Researcher: The target is a bacterial nucleotidyltransferase family protein: MALQADFRDLLEVFDEEGVEYLLIGGYAVAFHARPRMTKDLDLWIAASATNRSRVERALVRFGAPSKIIETFRGAAIDEIVYIGSPPVRVDLLQQIPGIEFEEAYGRRLAGQWEGVPVSVISREDLIRAKRAAGRPQDLLDAEILEKLG

The starting antibody Fv, numbered sequentially along each chain, is: VH: DVQLQESGPSLVKPSQTLSLTCSVTGDSVTKDKWSWIRKFPGNRLEYMGYVMMMGITLYNPSLKSRISITRDTSKNQYYLDLNSVTTEDTATYYCANLQNGYWGQGTLVTVSA VL: DIVLTQSPATLSVTPGNSVSLSCRASQSVGSLLHWYQQKSHESPRLLIKYASELHSGIPSRFRGRGRGTRFRLSINSVETEDFGMYFCQQSWDAYITFGGGTKLEIK

Co-folded model of the target and the binder:
């Protein structure tokens, strides 16, 4: 309950504030392949000043601690901002090397999380994201996405 | 043994909402993807969408704002709501777990004035 | 959308002969192509997963092959219970699609 409610609630506020983002990582893999247990909610957000303001407003409405909001405000484009801790952790990314957000956003699929719209990275861009991350699980996910599904 | 069984009305009037239930025994709707598929007259199959863990769904874009797939994990059931139906929605509706090849028997729903 | 085109639309065969059914994808689906049989008044029955994996309980006279955009389902020595519709389905795209089907009928 707490894990599911926290992620859905964040996505709902992101939708209400008009935040441009793409769901990536393990939950995105579940959209494209056989679902597997996954913990973190990984979101790639547009880095524009307008979108960053929307994210800040969404984080306030969500109830994120002031320290986390300040960390986001000061984050470099290549920094990952973590909200919460396991088992309820959200990772915010502003870039994926080799992929332009606007192009990936144009290829998004439209999923839902208990009725809340969620923008999901395409299979091809997810493969690129997994290869850029390069950890052993990410490379396994990329192979599954390319060959098995 | 896993069994899926569709239930609901066989006749729905245009502009109303078509509502179906899939009852699952022998497996849990909390795991994997649980789908709705329909077969039109003329044997054309259309994938409608799925629900999976955390109540996450993906829908056929052609059905966008008309479709809702939900679940009740305490009853081990999942549901289809298709609103604003027309005669073109007349079909046999199946619930299915495609990963494991489980299908319900199907239920014919006719949309007629 | 990935379009799956099945051919022929209808295939007439005398029991005992062998047949091959075609499914062509509009773009590569890797090996994520599956085959179903549907007889009159029955639900679809999964035959082949991942292009070539025979599903549990399916007779060995069924064989799938292919990768990418071209797939075939072969039935060696067709039996009378094999007549009906055959569909391919891809799962490469999260937006799952089915082929238009091939009707296998007695000659």
């Amino acid at each position: 309950m707490a894990l599911q409610a926290d992620f859905r609630d964040l996505l709902e506020v992101f939708d209400e504030e008009g935040v441009e983002y793409l769901l990536i990582g393990g939950y995105a893999v579940a959209f494209h392949a056989r679902p597997r247990m996954t913990k973190d909610l990984d979101l790639w957000i547009a880095a524009s000043a307008t979108n960053r303001s929307r994210v800040e407003r969404a984080l306030v409405r969500f109830g994120a601690p002031s320290k986390i909001i300040e960390t986001f405000r000061g984050a470099a484009i290549d920094e990952i901002v973590y909200i919460g801790s396991p088992p309820v952790r959200v990772d915010l990314l502003q870039q994926i090397p080799g992929i332009e957000f606007e192009e990936a956003y144009g290829r998004r699929l439209a999923g839902q999380w208990e009725g809340v719209p969620v923008s999901v990275i395409s299979r091809e861009d997810l493969i690129r994201a997994k290869r850029a991350a390069g950890r052993p699980q990410d490379l396994l996910d990329a192979e599954i996405l390319e060959k098995l599904g | 043994d896993v069994q899926l069984q569709e239930s609901g009305p066989s006749l729905v009037k245009p502009s109303q909402t078509l509502s179906l239930t899939c009852s699952v025994t022998g497996d849990s709707v909390t795991k994997d993807k649980w789908s709705w598929i329909r077969k039109f007259p003329g044997n054309r199959l259309e994938y409608m969408g799925y629900v999976m863990m955390m109540g996450i769904t993906l829908y056929n874009p052609s059905l966008k704002s008309r479709i809702s797939i939900t679940r009740d994990t305490s009853k081990n059931q999942y549901y289809l709501d298709l609103n604003s139906v027309t005669t073109e929605d007349t079909a046999t509706y199946y619930c299915a777990n495609l990963q494991n090849g489980y299908w319900g028997q199907g239920t014919l729903v006719t949309v007629s004035a | 959308d990935i379009v799956l085109t099945q051919s022929p639309a209808t295939l007439s065969v005398t029991p005992g002969n062998s047949v091959s059914l075609s499914c062509r994808a509009s773009q590569s689906v890797g090996s994520l192509l599956h085959w179903y049989q549907q007889k009159s008044h029955e639900s679809p029955r999964l035959l082949i997963k991942y292009a070539s994996e025979l599903h549990s309980g399916i007779p060995s006279r069924f064989r799938g092959r292919g990768r990418g955009t071209r797939f075939r389902l072969s039935i060696n020595s067709v039996e009378t219970e094999d007549f009906g519709m055959y569909f391919c389905q891809q799962s490469w795209d999260a937006y799952i699609t089915f082929g238009g089907g091939t009707k296998l009928e007695i000659k």

Modeller: All structures and effects here are a model's predictions, plausible but unverified by measurement.

Researcher: What does heavy G55L do in CDR-H2?

Modeller: Predicted affinity decreases sharply. Heavy G55 makes a backbone-to-backbone hydrogen bond with target E114, but the variant has no reliable pose. A branched, hydrophobic side chain may be unsuited to this charged loop.

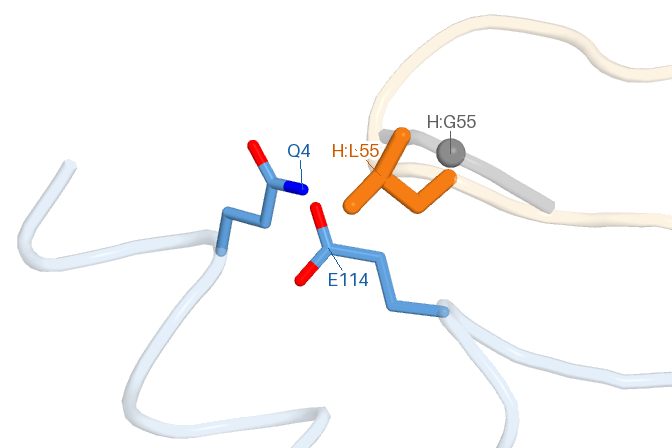
Heavy G55L overlaid on the parent pose near target Q4 and E114, with the old side chain gray, the new one orange and target residues blue. These views use one predicted model apiece and draw its polar contacts as dashes; a bond that most other predictions lack is treated as absent in the text.

Researcher: And heavy M54E, next door?

Modeller: It is predicted to strengthen binding, and joins the parent sequence. The methionine packs against target Q4 and W113 and hydrogen-bonds to both through its backbone. Glutamate keeps only the Q4 packing, so the contacts do not explain the gain.

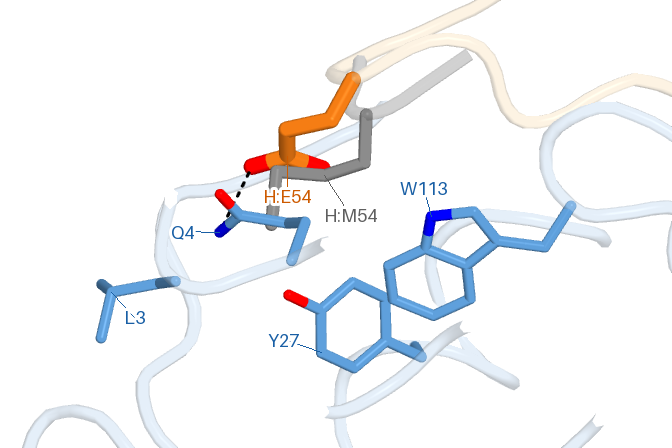
Heavy M54E with target L3, Q4, Y27 and W113.

Researcher: What about heavy M53I/N100Q, in CDR-H2 and CDR-H3?

Modeller: Predicted affinity decreases, so the parent sequence stands. Isoleucine keeps the methionine's contact with target P35 but no longer reaches Y27, and glutamine loses the asparagine's hydrogen bond to target R34. Heavy E54 recovers target W113, while heavy M52, L58 and Q99 lose packing. Either substitution could be responsible.

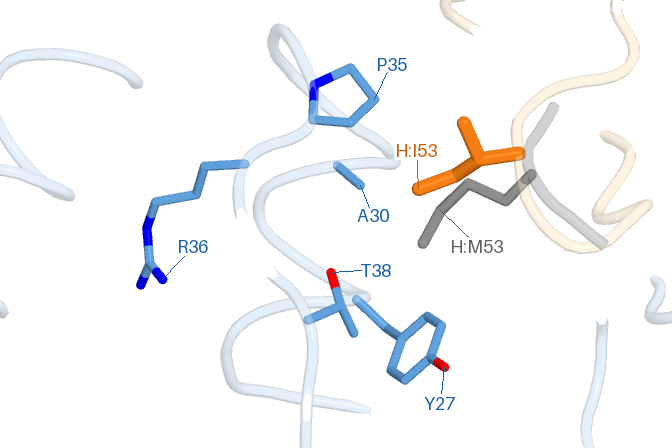
Heavy M53I with target Y27, A30, P35, R36 and T38.

Researcher: How does heavy D32E/K33N fare in CDR-H1?

Modeller: It is predicted to destabilize the complex severely, leaving no dependable pose. Heavy D32 forms a salt bridge with target R34. Heavy K33 packs against target P35 and hydrogen-bonds to the backbone of A30, F31 and A33, where a helix ends. Exposed carbonyls there suit a long, positive side chain that asparagine probably cannot mimic, though the substitutions are not tested separately.

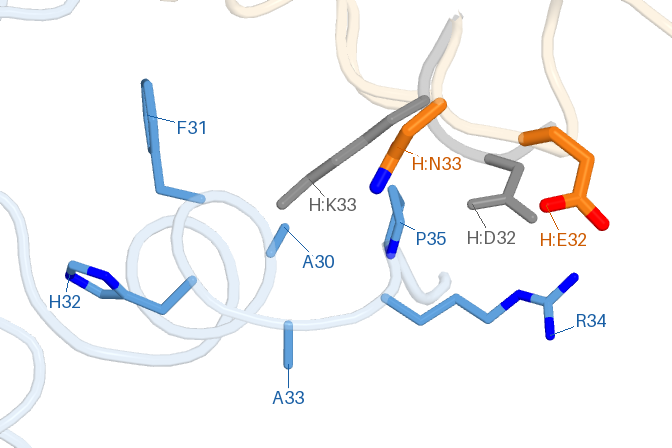
Heavy D32E/K33N overlaid on the parent pose, with target A30 through P35.

Researcher: What happens with heavy G55E/light G30R?

Modeller: Predicted affinity increases, and both substitutions are carried forward. Heavy E55 retains the backbone bond to target E114, so glycine is not essential there. In CDR-L1, light G30 has no steady contact, whereas arginine reaches target E146 to form a salt bridge. That charge pairing is a plausible source of the gain, but neither substitution is isolated.

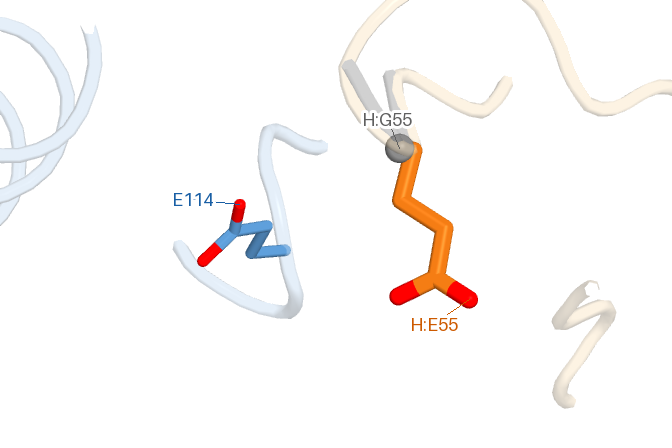
Heavy G55E with target E114.

Researcher: Back in CDR-H2, what does heavy L58N do?

Modeller: It is predicted to weaken binding greatly and is dropped. Leucine packs against target F31 and L109, spanning a hydrophobic patch between helix and strand. The polar asparagine instead contacts target A110 and hydrogen-bonds to its backbone, in a different pose.

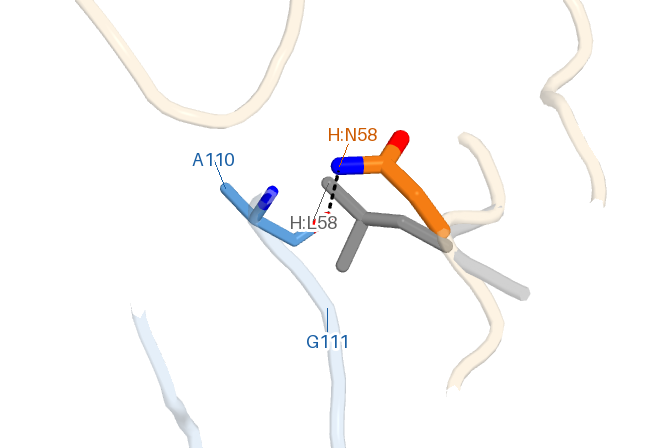
Heavy L58N with target A110 and G111, the old binder overlaid on the new pose.

Researcher: And heavy L58G?

Modeller: Predicted affinity again decreases steeply. Glycine has no side chain to cover the patch and only grazes target P97. The pose shifts, and light S91 loses its backbone hydrogen bond to target R123.

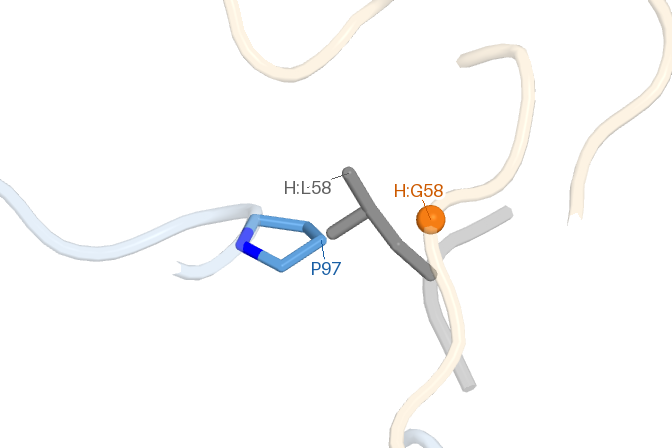
Heavy L58G with target P97, the old binder overlaid on the new pose.

Researcher: What about heavy L58K/light S91E?

Modeller: The pair is predicted to destabilize the complex markedly, and no credible pose emerges. Lysine would bring charge to the hydrophobic patch, while glutamate alters the CDR-L3 residue bonded to target R123. Their effects cannot be separated, but the variants at heavy 58 all fit a need for nonpolar bulk.

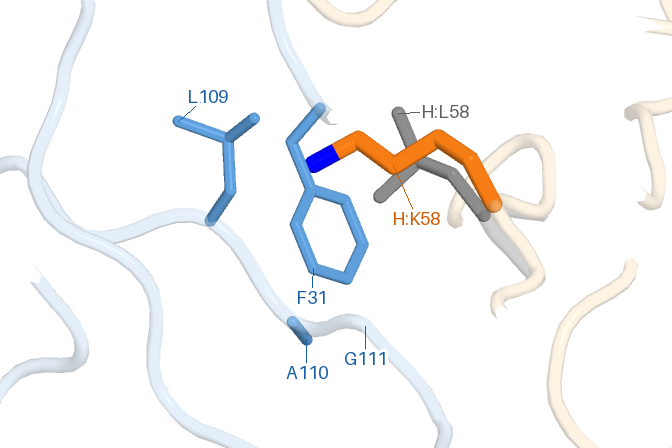
Heavy L58K overlaid on the parent pose, with target F31, L109, A110 and G111.

Researcher: What does light S91N do alone?

Modeller: Predicted affinity is essentially unchanged, so serine stays. The hydrogen bond to target R123 persists, probably because it comes from the binder's backbone and another small, neutral side chain can be accommodated.

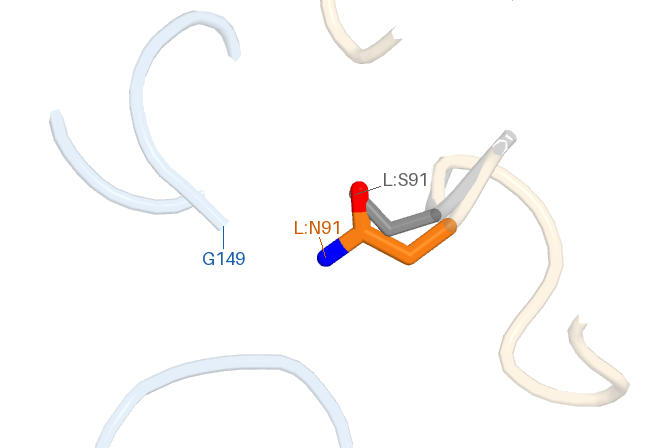
Light S91N with target G149.

Researcher: And light Y50A, in CDR-L2?

Modeller: It makes little difference to predicted binding and is not adopted. Tyrosine packs against target L148 and hydrogen-bonds to the backbone of G149, while alanine makes no lasting contact. Light L32 trades target K147 for G149. The tyrosine's hold on the target's C-terminus appears dispensable.

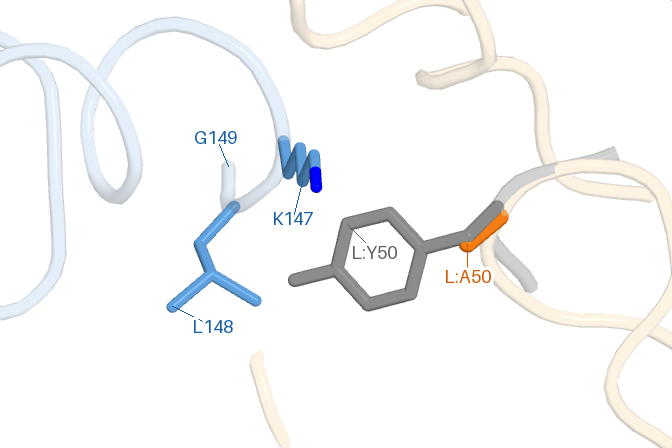
Light Y50A with target K147, L148 and G149.

Researcher: How does heavy T57E fare in CDR-H2?

Modeller: Predicted affinity decreases drastically, with no trustworthy pose. Heavy T57 pairs its backbone with target Q112 in a strand. Threonine favors extended backbones, so glutamate may support that pairing less well, and it would add negative charge near target E114.

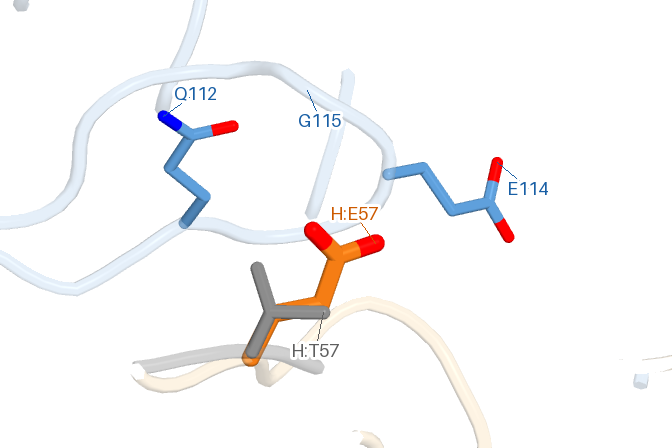
Heavy T57E overlaid on the parent pose, with target Q112, E114 and G115.

Researcher: And heavy T57P?

Modeller: It too is predicted to weaken binding severely, and its pose is uncertain. Proline lacks an amide hydrogen and constrains the backbone, which could disrupt the same pairing with target Q112. Threonine stays.

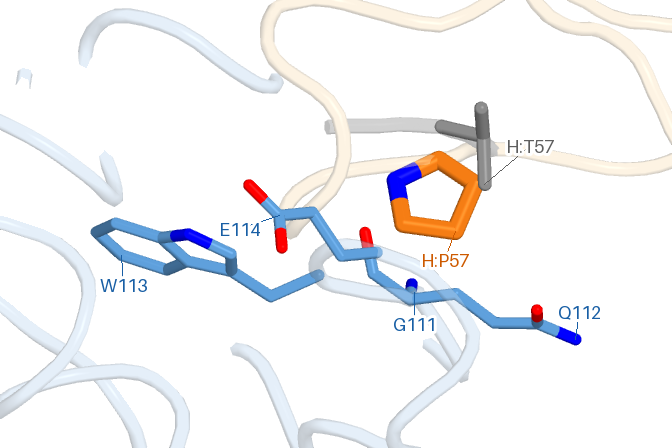
Heavy T57P overlaid on the parent pose, with target G111, Q112, W113 and E114.

Researcher: What comes of heavy M52F/light S91D?

Modeller: A large decrease in predicted affinity rules it out. In CDR-H2, phenylalanine keeps the methionine's packing against target A30, F31 and P35, but aspartate loses the serine's backbone bond and only brushes target R123. Heavy L58 loses target F31, while light A94 gains target L109. Since light S91N is tolerated, an acid may be unwelcome there, though the rigid ring at heavy 52 could also be responsible.

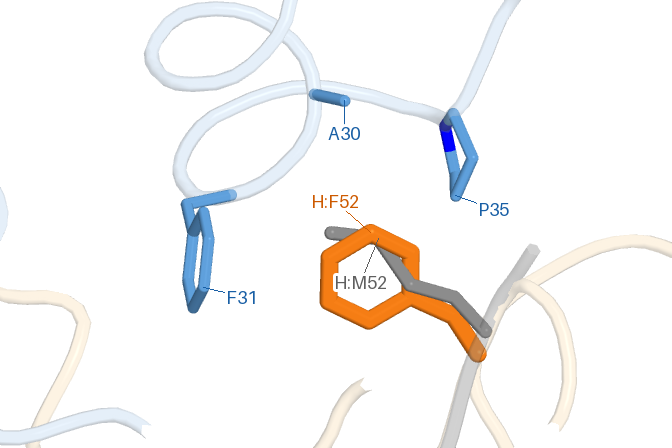
Heavy M52F with target A30, F31 and P35.

Researcher: What about heavy I56M, also in CDR-H2?

Modeller: It is predicted to stabilize the complex, and enters the parent sequence. Both side chains pack against target Y27, F31 and W113, but flexible, unbranched methionine may fit these aromatic rings better. Heavy E54 regains packing and a backbone bond with target W113, and heavy K33 now packs against target F31, although heavy L58 loses that contact.

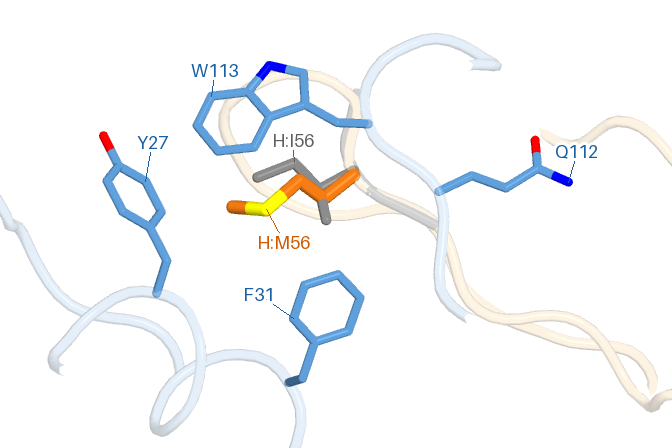
Heavy I56M with target Y27, F31, Q112 and W113.

Researcher: And heavy M52I/light W92F?

Modeller: Predicted affinity decreases, and neither substitution is kept. In CDR-L3, tryptophan packs against target R123, E124, I127 and E146, with a backbone bond to R123. The smaller phenylalanine retains only E124. Isoleucine trades target A30 for A33, heavy D32 loses its salt bridge, and heavy K33 exchanges its bonds to target A30 and F31 for H32. Both sites change, so the cause remains unresolved.

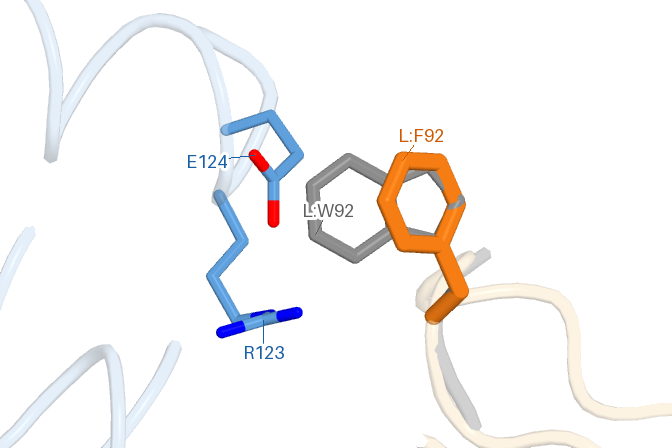
Light W92F with target R123 and E124, the old binder overlaid on the new pose.

Researcher: Which design is best overall?

Modeller: Heavy M54E/G55E/I56M with light G30R has a confidently modelled interface and far higher predicted affinity than the start: VH: DVQLQESGPSLVKPSQTLSLTCSVTGDSVTKDKWSWIRKFPGNRLEYMGYVMMEEMTLYNPSLKSRISITRDTSKNQYYLDLNSVTTEDTATYYCANLQNGYWGQGTLVTVSA VL: DIVLTQSPATLSVTPGNSVSLSCRASQSVRSLLHWYQQKSHESPRLLIKYASELHSGIPSRFRGRGRGTRFRLSINSVETEDFGMYFCQQSWDAYITFGGGTKLEIK

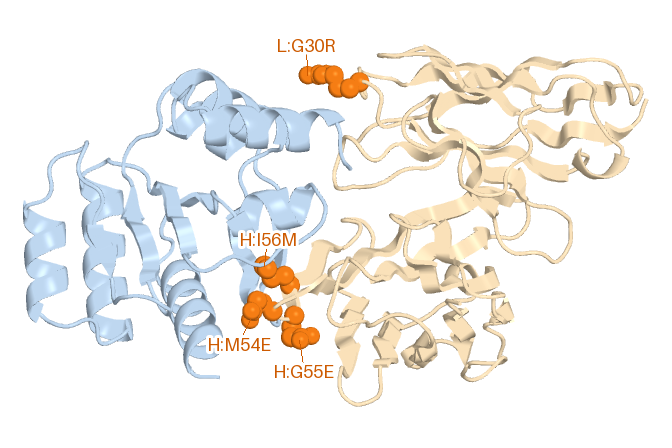
The final complex, with the target pale blue, the binder pale orange and side chains differing from the start as orange spheres.

Researcher: What does this target want from a binder?

Modeller: The predictions favor a CDR-H2 with flexible hydrophobic side chains against target Y27, F31, P35 and W113, methionine at heavy 56 most clearly. They also favor leucine at heavy 58 over target L109, threonine at heavy 57 for backbone pairing with target Q112, and glutamate at heavy 54. Glutamate is also accommodated at heavy 55.

Paired substitutions give less certain support for methionines at heavy 52 and 53, heavy D32 and K33 around the target's R34 loop, light W92 against its R123 helix, and light R30, which in the final model forms salt bridges with target E124 and E146. Light 50 can lose its ring, and light 91 accepts serine or asparagine.

The predictions argue against leucine at heavy 55, glutamate or proline at heavy 57, polar residues or glycine at heavy 58 and, more tentatively, acids at light 91.